# Fitting a nanobody to AlkB

The starting design is a 116-residue nanobody that sits against a largely helical surface of its target, the alkylated DNA repair dioxygenase AlkB (possibly a single domain of it). All structures and binding effects here are model predictions, not experimental findings.

Target sequence: MTERFVSRHDEPLTSNDLEICQRALDGILARLKVGKDTEEAQRAAAIIIELYRQGVHQDKQLVELAAVARGVGNPD

Starting design: QVQLVESGGGLVQPGGRLRLSCAASGFTSDRYIVQWYRQSPGTERELVAAIAVIYGIADYGDSVKGRFTISRDNAKTTVYLEMNSLKPEDTATYYCSASQNGVEYWGRGTQVTVSS

A model of the two together, with the target as the first chain:
């Protein structure tokens, strides 16, 4: 039973995982018209990584869900 | 041609620190992901840390989180693994690998030995 409770930090994201997150971050930053070296980009990256760890593994879904999460704070 | 060259390995006492470098050349853009793996004899290779070079976003294995930091230089051609509070169980050959467009490249490895 307990072996199903794996910490989010027990399994580092692989290159395949980060490629998907990278594409999603490309998409959300383009939508927000925000540069990659900004606090906005850092917040978007954190949201995308967290969504990825929660099981959202398609870049288009990551972009849409991250846009919704960002929209709560500052809609475009 | 893509090349990855690791350096910075060596012998260090427990509690010590080392900085590994992975010099990447031959990539056509900064859109690549670098991973550090380690392996000691008789064990499976362990993914230690990874970074998406263009954005600087990184992740770590639980065994090294809080002690190791992966980063890259401003030109995004060298990736570093800063290793602090080293323990004997960190002893391994450390390999960098890089991935771009689903193609994976590997360095030859550098030895880290933590011993009193």
């Amino acid at each position: 039973m307990t072996e199903r409770f794996v910490s989010r930090h027990d399994e580092p994201l692989t290159s395949n995982d980060l490629e998907i997150c990278q594409r999603a971050l490309d998409g959300i930053l383009a939508r927000l018209k925000v540069g990659k070296d900004t606090e906005e980009a850092q917040r978007a990256a954190a949201i995308i990584i967290e969504l990825y760890r929660q099981g959202v593994h398609q870049d288009k879904q990551l972009v849409e869900l991250a846009a919704v999460a960002r929209g709560v704070g500052n809609p475009d | 041609q893509v090349q990855l060259v690791e350096s910075g390995g060596g012998l260090v006492q427990p509690g010590g620190r080392l900085r590994l470098s992975c010099a990447a050349s031959g990539f056509t853009s900064d859109r690549y992901i670098v991973q550090w793996y380690r392996q000691s004899p008789g064990t499976e290779r362990e993914l230690v840390a990874a970074i998406a070079v263009i954005y600087g976003i990184a992740d770590y294995g639980d065994s090294v989180k809080g002690r190791f930091t992966i980063s890259r230089d401003n030109a995004k051609t060298t990736v570093y693994l800063e290793m602090n509070s080293l323990k004997p169980e960190d002893t391994a050959t450390y390999y960098c690998s890089a991935s771009q467009n689903g193609v994976e490249y590997w360095g030859r490895g550098t030895q880290v030995t933590v011993s009193s």

Residues are numbered sequentially along each chain, without an antibody numbering scheme. From the binder's first loop, CDR1, Arg31 forms a salt bridge with target Asp26, while Ile33 rests on target Ser15, Leu18 and Glu19. In CDR2, Tyr55 lies across the same helix and Asp59 pairs with target Arg53. CDR3 only brushes the surface.

## The CDR2 and CDR3 loops

The first candidate puts valine in place of Ala50, serine in place of Tyr55, arginine in place of Ser99 and alanine in place of Gln100. Tyr55 contacts target Gln22, Leu25, Leu29 and Lys36 and hydrogen-bonds to Asp26, while the other three make glancing contacts. Predicted binding is weaker than for the starting design, which remains the working design. No reliable pose emerges. Losing the tyrosine ring is a plausible cause, though the four effects cannot be separated.

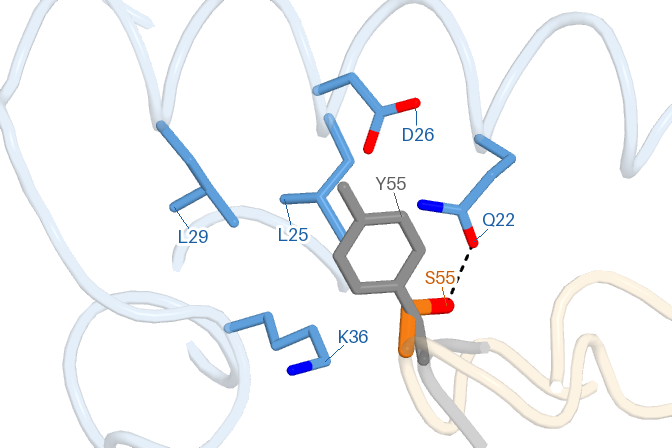
Serine (orange) in place of Tyr55 (gray), with target Gln22, Leu25, Asp26, Leu29 and Lys36 in blue. Each close-up shows one of several predicted models, with close polar atoms joined by dashes; the text goes by what most predictions agree on, which may be fewer bonds.

Next come threonine in place of Ser29, phenylalanine in place of Ile54, leucine in place of Ile57 and glycine in place of Asn101. On the target, Ile54 touches Gln22 and Lys36, Ile57 touches Ala45 and Ile49, and Asn101 grazes Glu19; binder Ser29 has no steady partner. The substitutions enhance predicted affinity, and all four enter the working design. Phe54 keeps target Lys36, Leu57 meets target Leu18, and binder Asp62 gains a backbone hydrogen bond with target Asp10. Better hydrophobic fit may contribute, but no single change can take the credit.

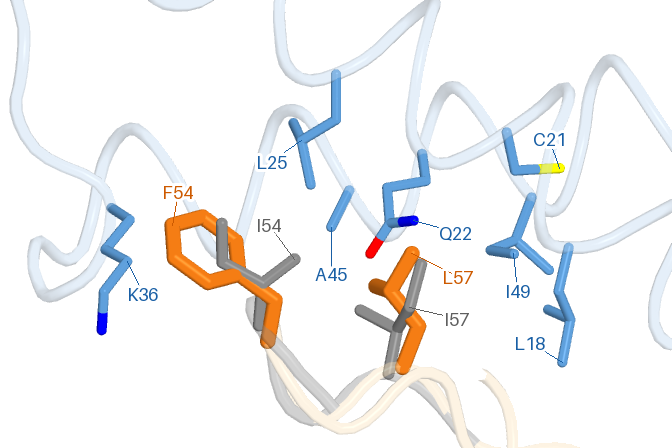
Leucine in place of Ile57 and phenylalanine in place of Ile54, near target Leu18, Gln22, Lys36, Ala45 and Ile49.

Alanine in place of Ser99 removes a hydroxyl that now hydrogen-bonds to target Glu19. In this variant the modelled interaction is about as strong, and the working design keeps serine. Ala99 has no steady contact, suggesting that the bond is worth little, perhaps because water serves Glu19 equally well.

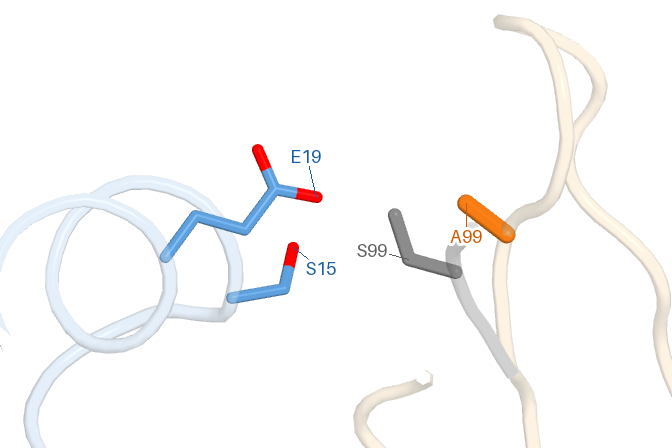
Alanine in place of Ser99, with target Ser15 and Glu19.

Serine in place of Gly56 adds a side chain where there is no steady target contact. For this binder, the change is predicted to be binding-neutral, and it is not kept. Serine finds no partner either. Elsewhere, binder Gln35 loses its packing against target Ser15 and binder Arg72 approaches the like-charged target Lys36, apparently at little cost.

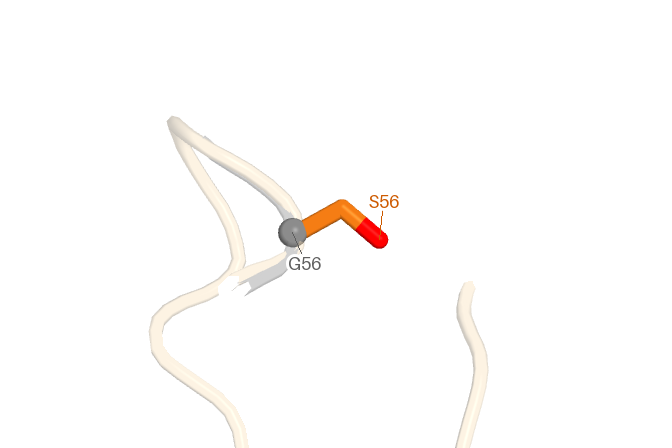
Serine in place of Gly56 on the binder.

## CDR2 against the helices

Alanine in place of Leu57 shortens the side chain resting on target Leu18. This is expected to weaken binding, so leucine stays. Ala57 only grazes target Ala45 and Ile49; a methyl group is probably too small to cover this hydrophobic patch.

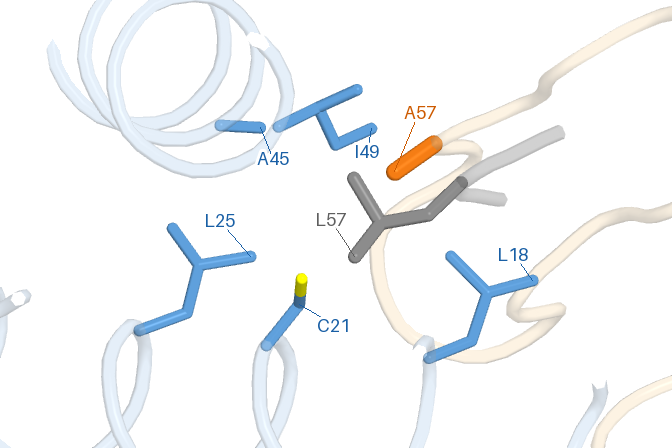
Alanine in place of Leu57, with target Leu18, Cys21, Leu25, Ala45 and Ile49.

Tryptophan in place of Tyr55 enlarges the ring that spans target Gln22 to Leu29 and bonds to Asp26. My read of the prediction: probably a loss in affinity, and tyrosine stays. Trp55 keeps the other partners but loses Asp26, suggesting that aromatic bulk cannot replace a well-placed polar group.

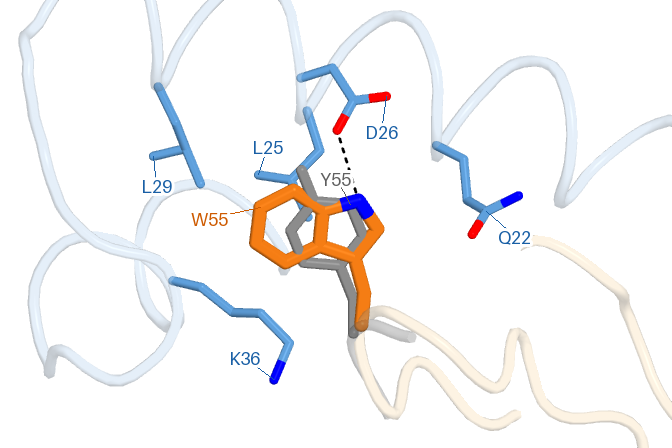
Tryptophan in place of Tyr55, with target Gln22, Leu25, Asp26, Leu29 and Lys36.

Another candidate combines histidine in place of Tyr55, valine in place of Leu57 and asparagine in place of Asp59, residues whose target partners include Asp26, Leu18 and Arg53 respectively. Computed binding strength seems lower than for the working design, which stands. His55 still bonds to target Asp26 but misses Leu29 and Lys36, and Val57 shifts to target Ile49. Neutral Asn59 holds the target's Leu13 backbone but forfeits the salt bridge. Both reduced packing and lost charge could matter.

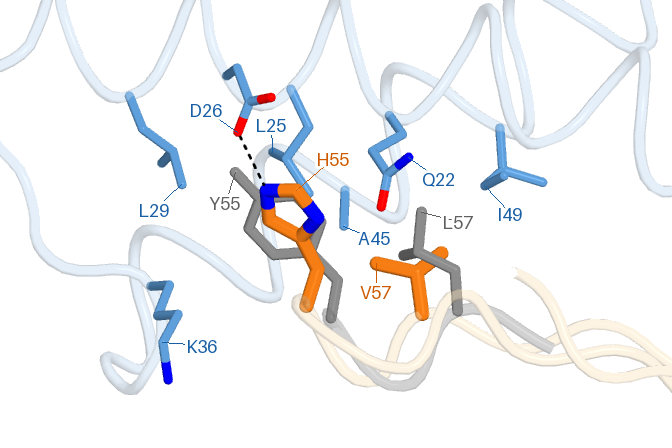
Histidine in place of Tyr55 and valine in place of Leu57, near target Asp26, Leu29, Lys36 and Ile49.

Serine in place of Ile51 comes with tryptophan in place of Tyr55 and leucine in place of Ser99. Ile51 skims target Leu18, while the other two hydrogen-bond to target Asp26 and Glu19. The substitutions sharply reduce predicted affinity and are dropped. The model cannot place this binder reliably. Since tryptophan alone costs less, the other changes probably add harm, perhaps by loosening the support beneath CDR2.

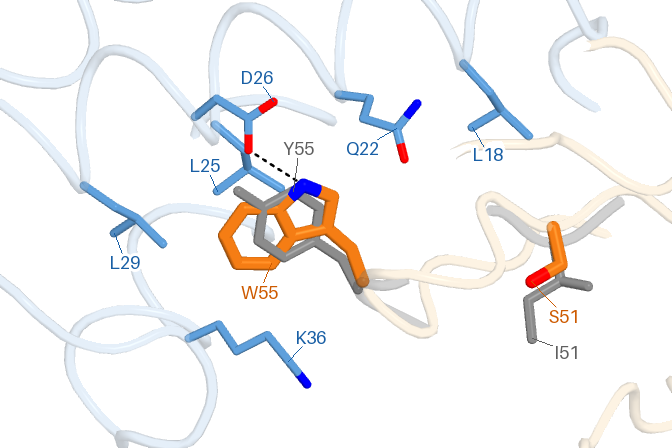
Tryptophan in place of Tyr55 and serine in place of Ile51, near target Leu18, Gln22, Leu25 and Asp26.

## Around target Ser15 and Glu19

The next candidate has proline in place of Gln35, valine in place of Leu57, glutamate in place of Asp59 and threonine in place of Ser99. The old residues engage target Ser15, Leu18, Arg53 and Glu19 respectively. The modelled interaction is greatly weakened, and nothing is kept. With no dependable pose, contacts cannot explain why, though proline could disrupt the strand that carries position 35.

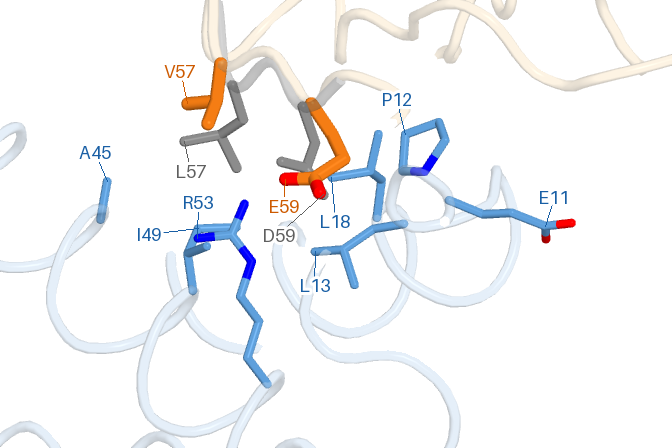
Glutamate in place of Asp59 and valine in place of Leu57, laid onto the earlier design's pose near target Leu13, Leu18, Ile49 and Arg53.

Tyrosine in place of Gln35, isoleucine in place of Ala50 and arginine in place of Gly101 all add bulk. Gln35 hydrogen-bonds to target Ser15, Ala50 brushes target Leu13 and Leu18, and Gly101 skims target Glu19. The set is computed to be binding-neutral and is not adopted. Tyr35 keeps the hydrogen bond, Ile50 presses against target Leu18, and Arg101 finds no steady partner. Binder Ile33 loses target Leu18 and Glu19, so gains and losses may cancel.

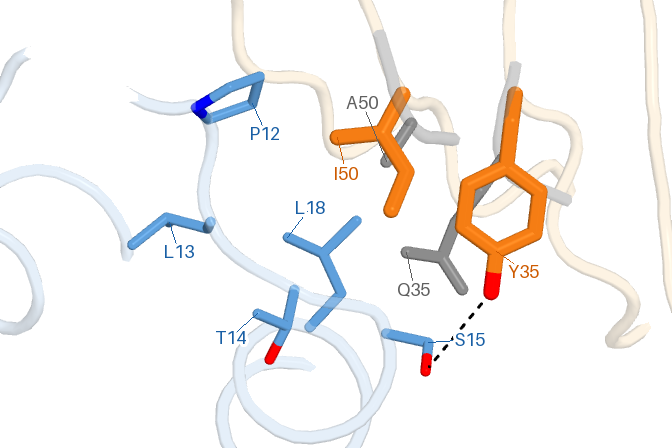
Isoleucine in place of Ala50 and tyrosine in place of Gln35, near target Leu13, Thr14, Ser15 and Leu18.

Then come threonine in place of Ala58, alanine in place of Ser99 and arginine in place of Gln100. Of the old residues, only Ser99 has a steady contact, with target Glu19. The combination is expected to improve binding and becomes the working design. Arg100 makes a backbone hydrogen bond to target Glu19, Ala99 touches lightly, and Thr58 has no steady partner. Because Ala99 alone was neutral, a positive charge near the glutamate is an appealing explanation, but arginine is never tested separately.

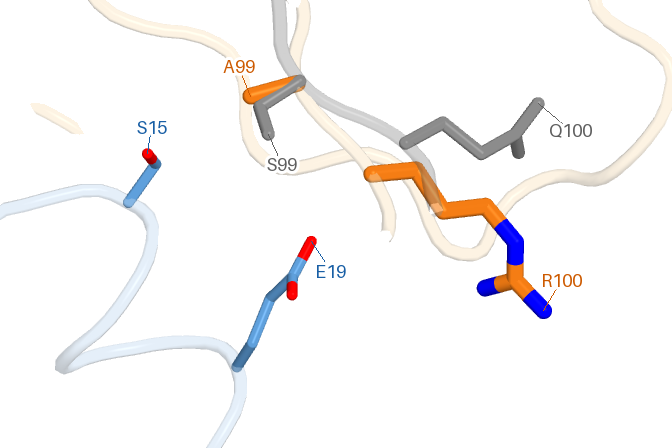
Alanine in place of Ser99 and arginine in place of Gln100, with target Ser15 and Glu19.

Valine in place of Ile33 accompanies lysine in place of Arg100 and proline in place of Glu104. Ile33 covers target Ser15, Leu18 and Glu19, Arg100 bonds to that glutamate, and Glu104 grazes that serine. I read the prediction as a large loss in affinity, so the working design stands. Val33 no longer reaches target Glu19, and the backbone bonds to it from binder positions 100 and 101 disappear. Releasing this residue may explain the drop, with proline possibly reshaping CDR3.

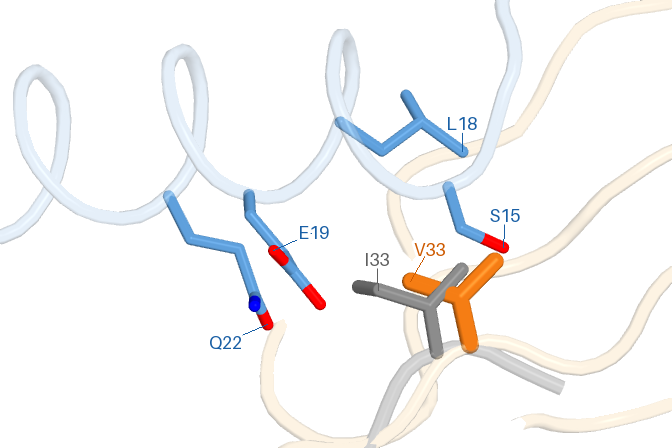
Valine in place of Ile33, with target Ser15, Leu18, Glu19 and Gln22.

## CDR1 and CDR2 along the central helix

Serine in place of Arg31 replaces a residue that contacts target Gln22 and forms a salt bridge with Asp26. Predicted binding strength falls far below that of the working design, so arginine stays. No trustworthy pose remains, suggesting that the long, charged side chain helps anchor the binder.

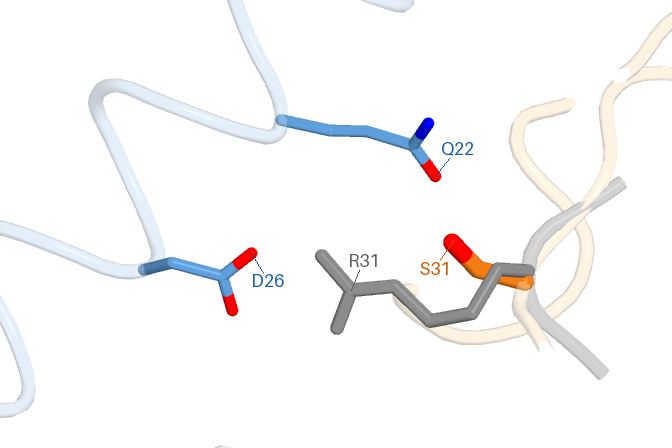
Serine in place of Arg31, with target Gln22 and Asp26.

Tyrosine in place of Arg31 offers those same target residues a large, uncharged side chain. The substitution reduces predicted affinity, though less than serine does, and is dropped. Tyr31 lies against both and hydrogen-bonds to Asp26. Reach and polarity seem to recover part of what arginine provides.

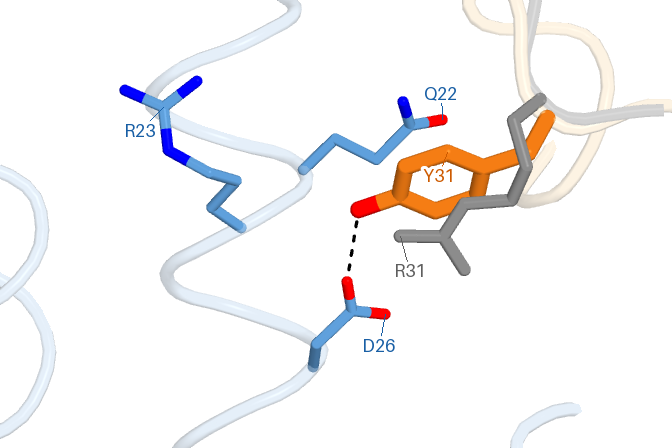
Tyrosine in place of Arg31, with target Gln22, Arg23 and Asp26.

A further candidate puts valine in place of Phe54, phenylalanine in place of Leu57 and glutamate in place of Asp59. Phe54 touches target Lys36, Leu57 now meets target Leu25 and Ala45, and Asp59 holds target Leu13 and Arg53. The set strongly hinders modelled binding and is discarded. Val54 moves to target Gln22, Phe57 spreads more widely, and Glu59 keeps the same partners. These contacts do not explain the loss, although crowding is possible.

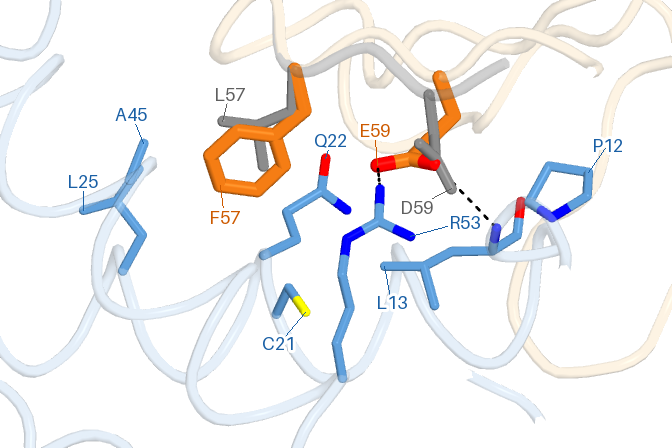
Phenylalanine in place of Leu57 and glutamate in place of Asp59, near target Leu13, Cys21, Leu25, Ala45 and Arg53.

Serine in place of Tyr55, this time alone, removes the ring touching target Gln22, Leu25, Asp26, Leu29 and Lys36. It is expected to weaken binding greatly, and tyrosine stays. Ser55 retains only Gln22, and its new hydrogen bonds there seem a poor exchange for broad packing and the Asp26 bond.

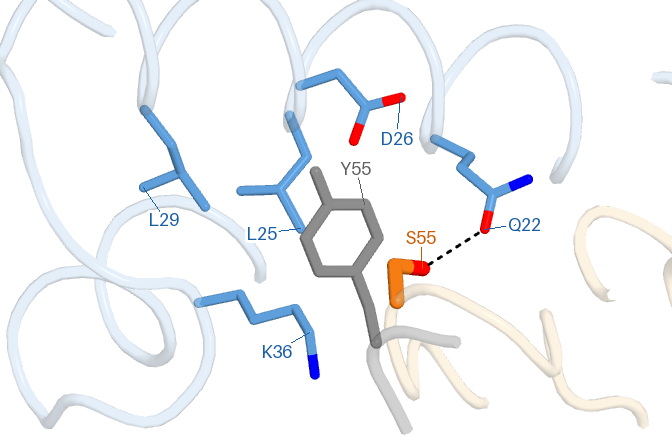
Serine in place of Tyr55, with target Gln22, Leu25, Asp26, Leu29 and Lys36.

Serine in place of Gln35 shortens a side chain resting against target Ser15. My read of the model: probably a gain in affinity, and serine joins the working design. Ser35 has no steady target contact, so contacts do not explain the gain.

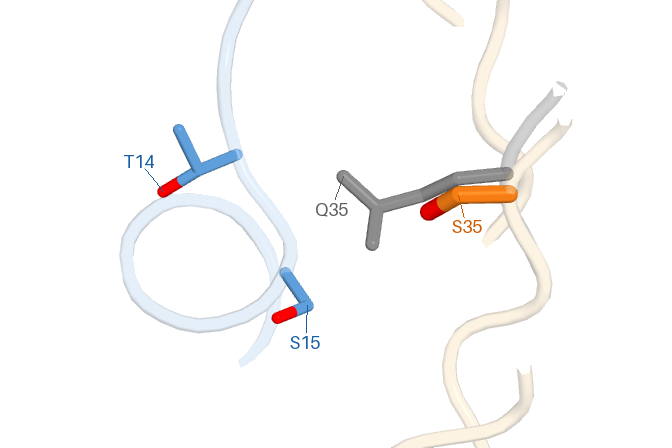
Serine in place of Gln35, with target Thr14 and Ser15.

## The whole interface

That last candidate is the best overall, with far stronger predicted binding than the start. It carries Thr29, Ser35, Phe54, Leu57, Thr58, Ala99, Arg100 and Gly101.

Final design: QVQLVESGGGLVQPGGRLRLSCAASGFTTDRYIVSWYRQSPGTERELVAAIAVFYGLTDYGDSVKGRFTISRDNAKTTVYLEMNSLKPEDTATYYCSAARGGVEYWGRGTQVTVSS

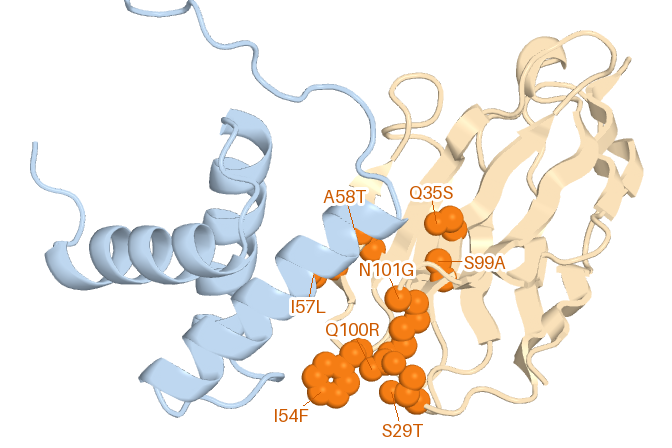
The final complex, with the target pale blue, the binder pale orange and side chains that differ from the start as orange spheres.

The predictions favor a binder that grips target Gln22 and Asp26 with a long, positive side chain at position 31 and a tyrosine at 55, which supplies both packing and a hydrogen bond. They also favor a medium-sized hydrophobic residue such as leucine at 57, and serine over glutamine at 35. With less certainty, because the evidence comes from combined substitutions, they favor Ile33 against the helix, Asp59 beside target Arg53, and a CDR3 whose backbone reaches target Glu19.

The changes to avoid are shrinking binder positions 31, 55 or 57, removing the charge at 31 and exchanging Tyr55 for tryptophan. Prolines at 35 and 104 also warrant caution, as both appear only in candidates with large predicted losses.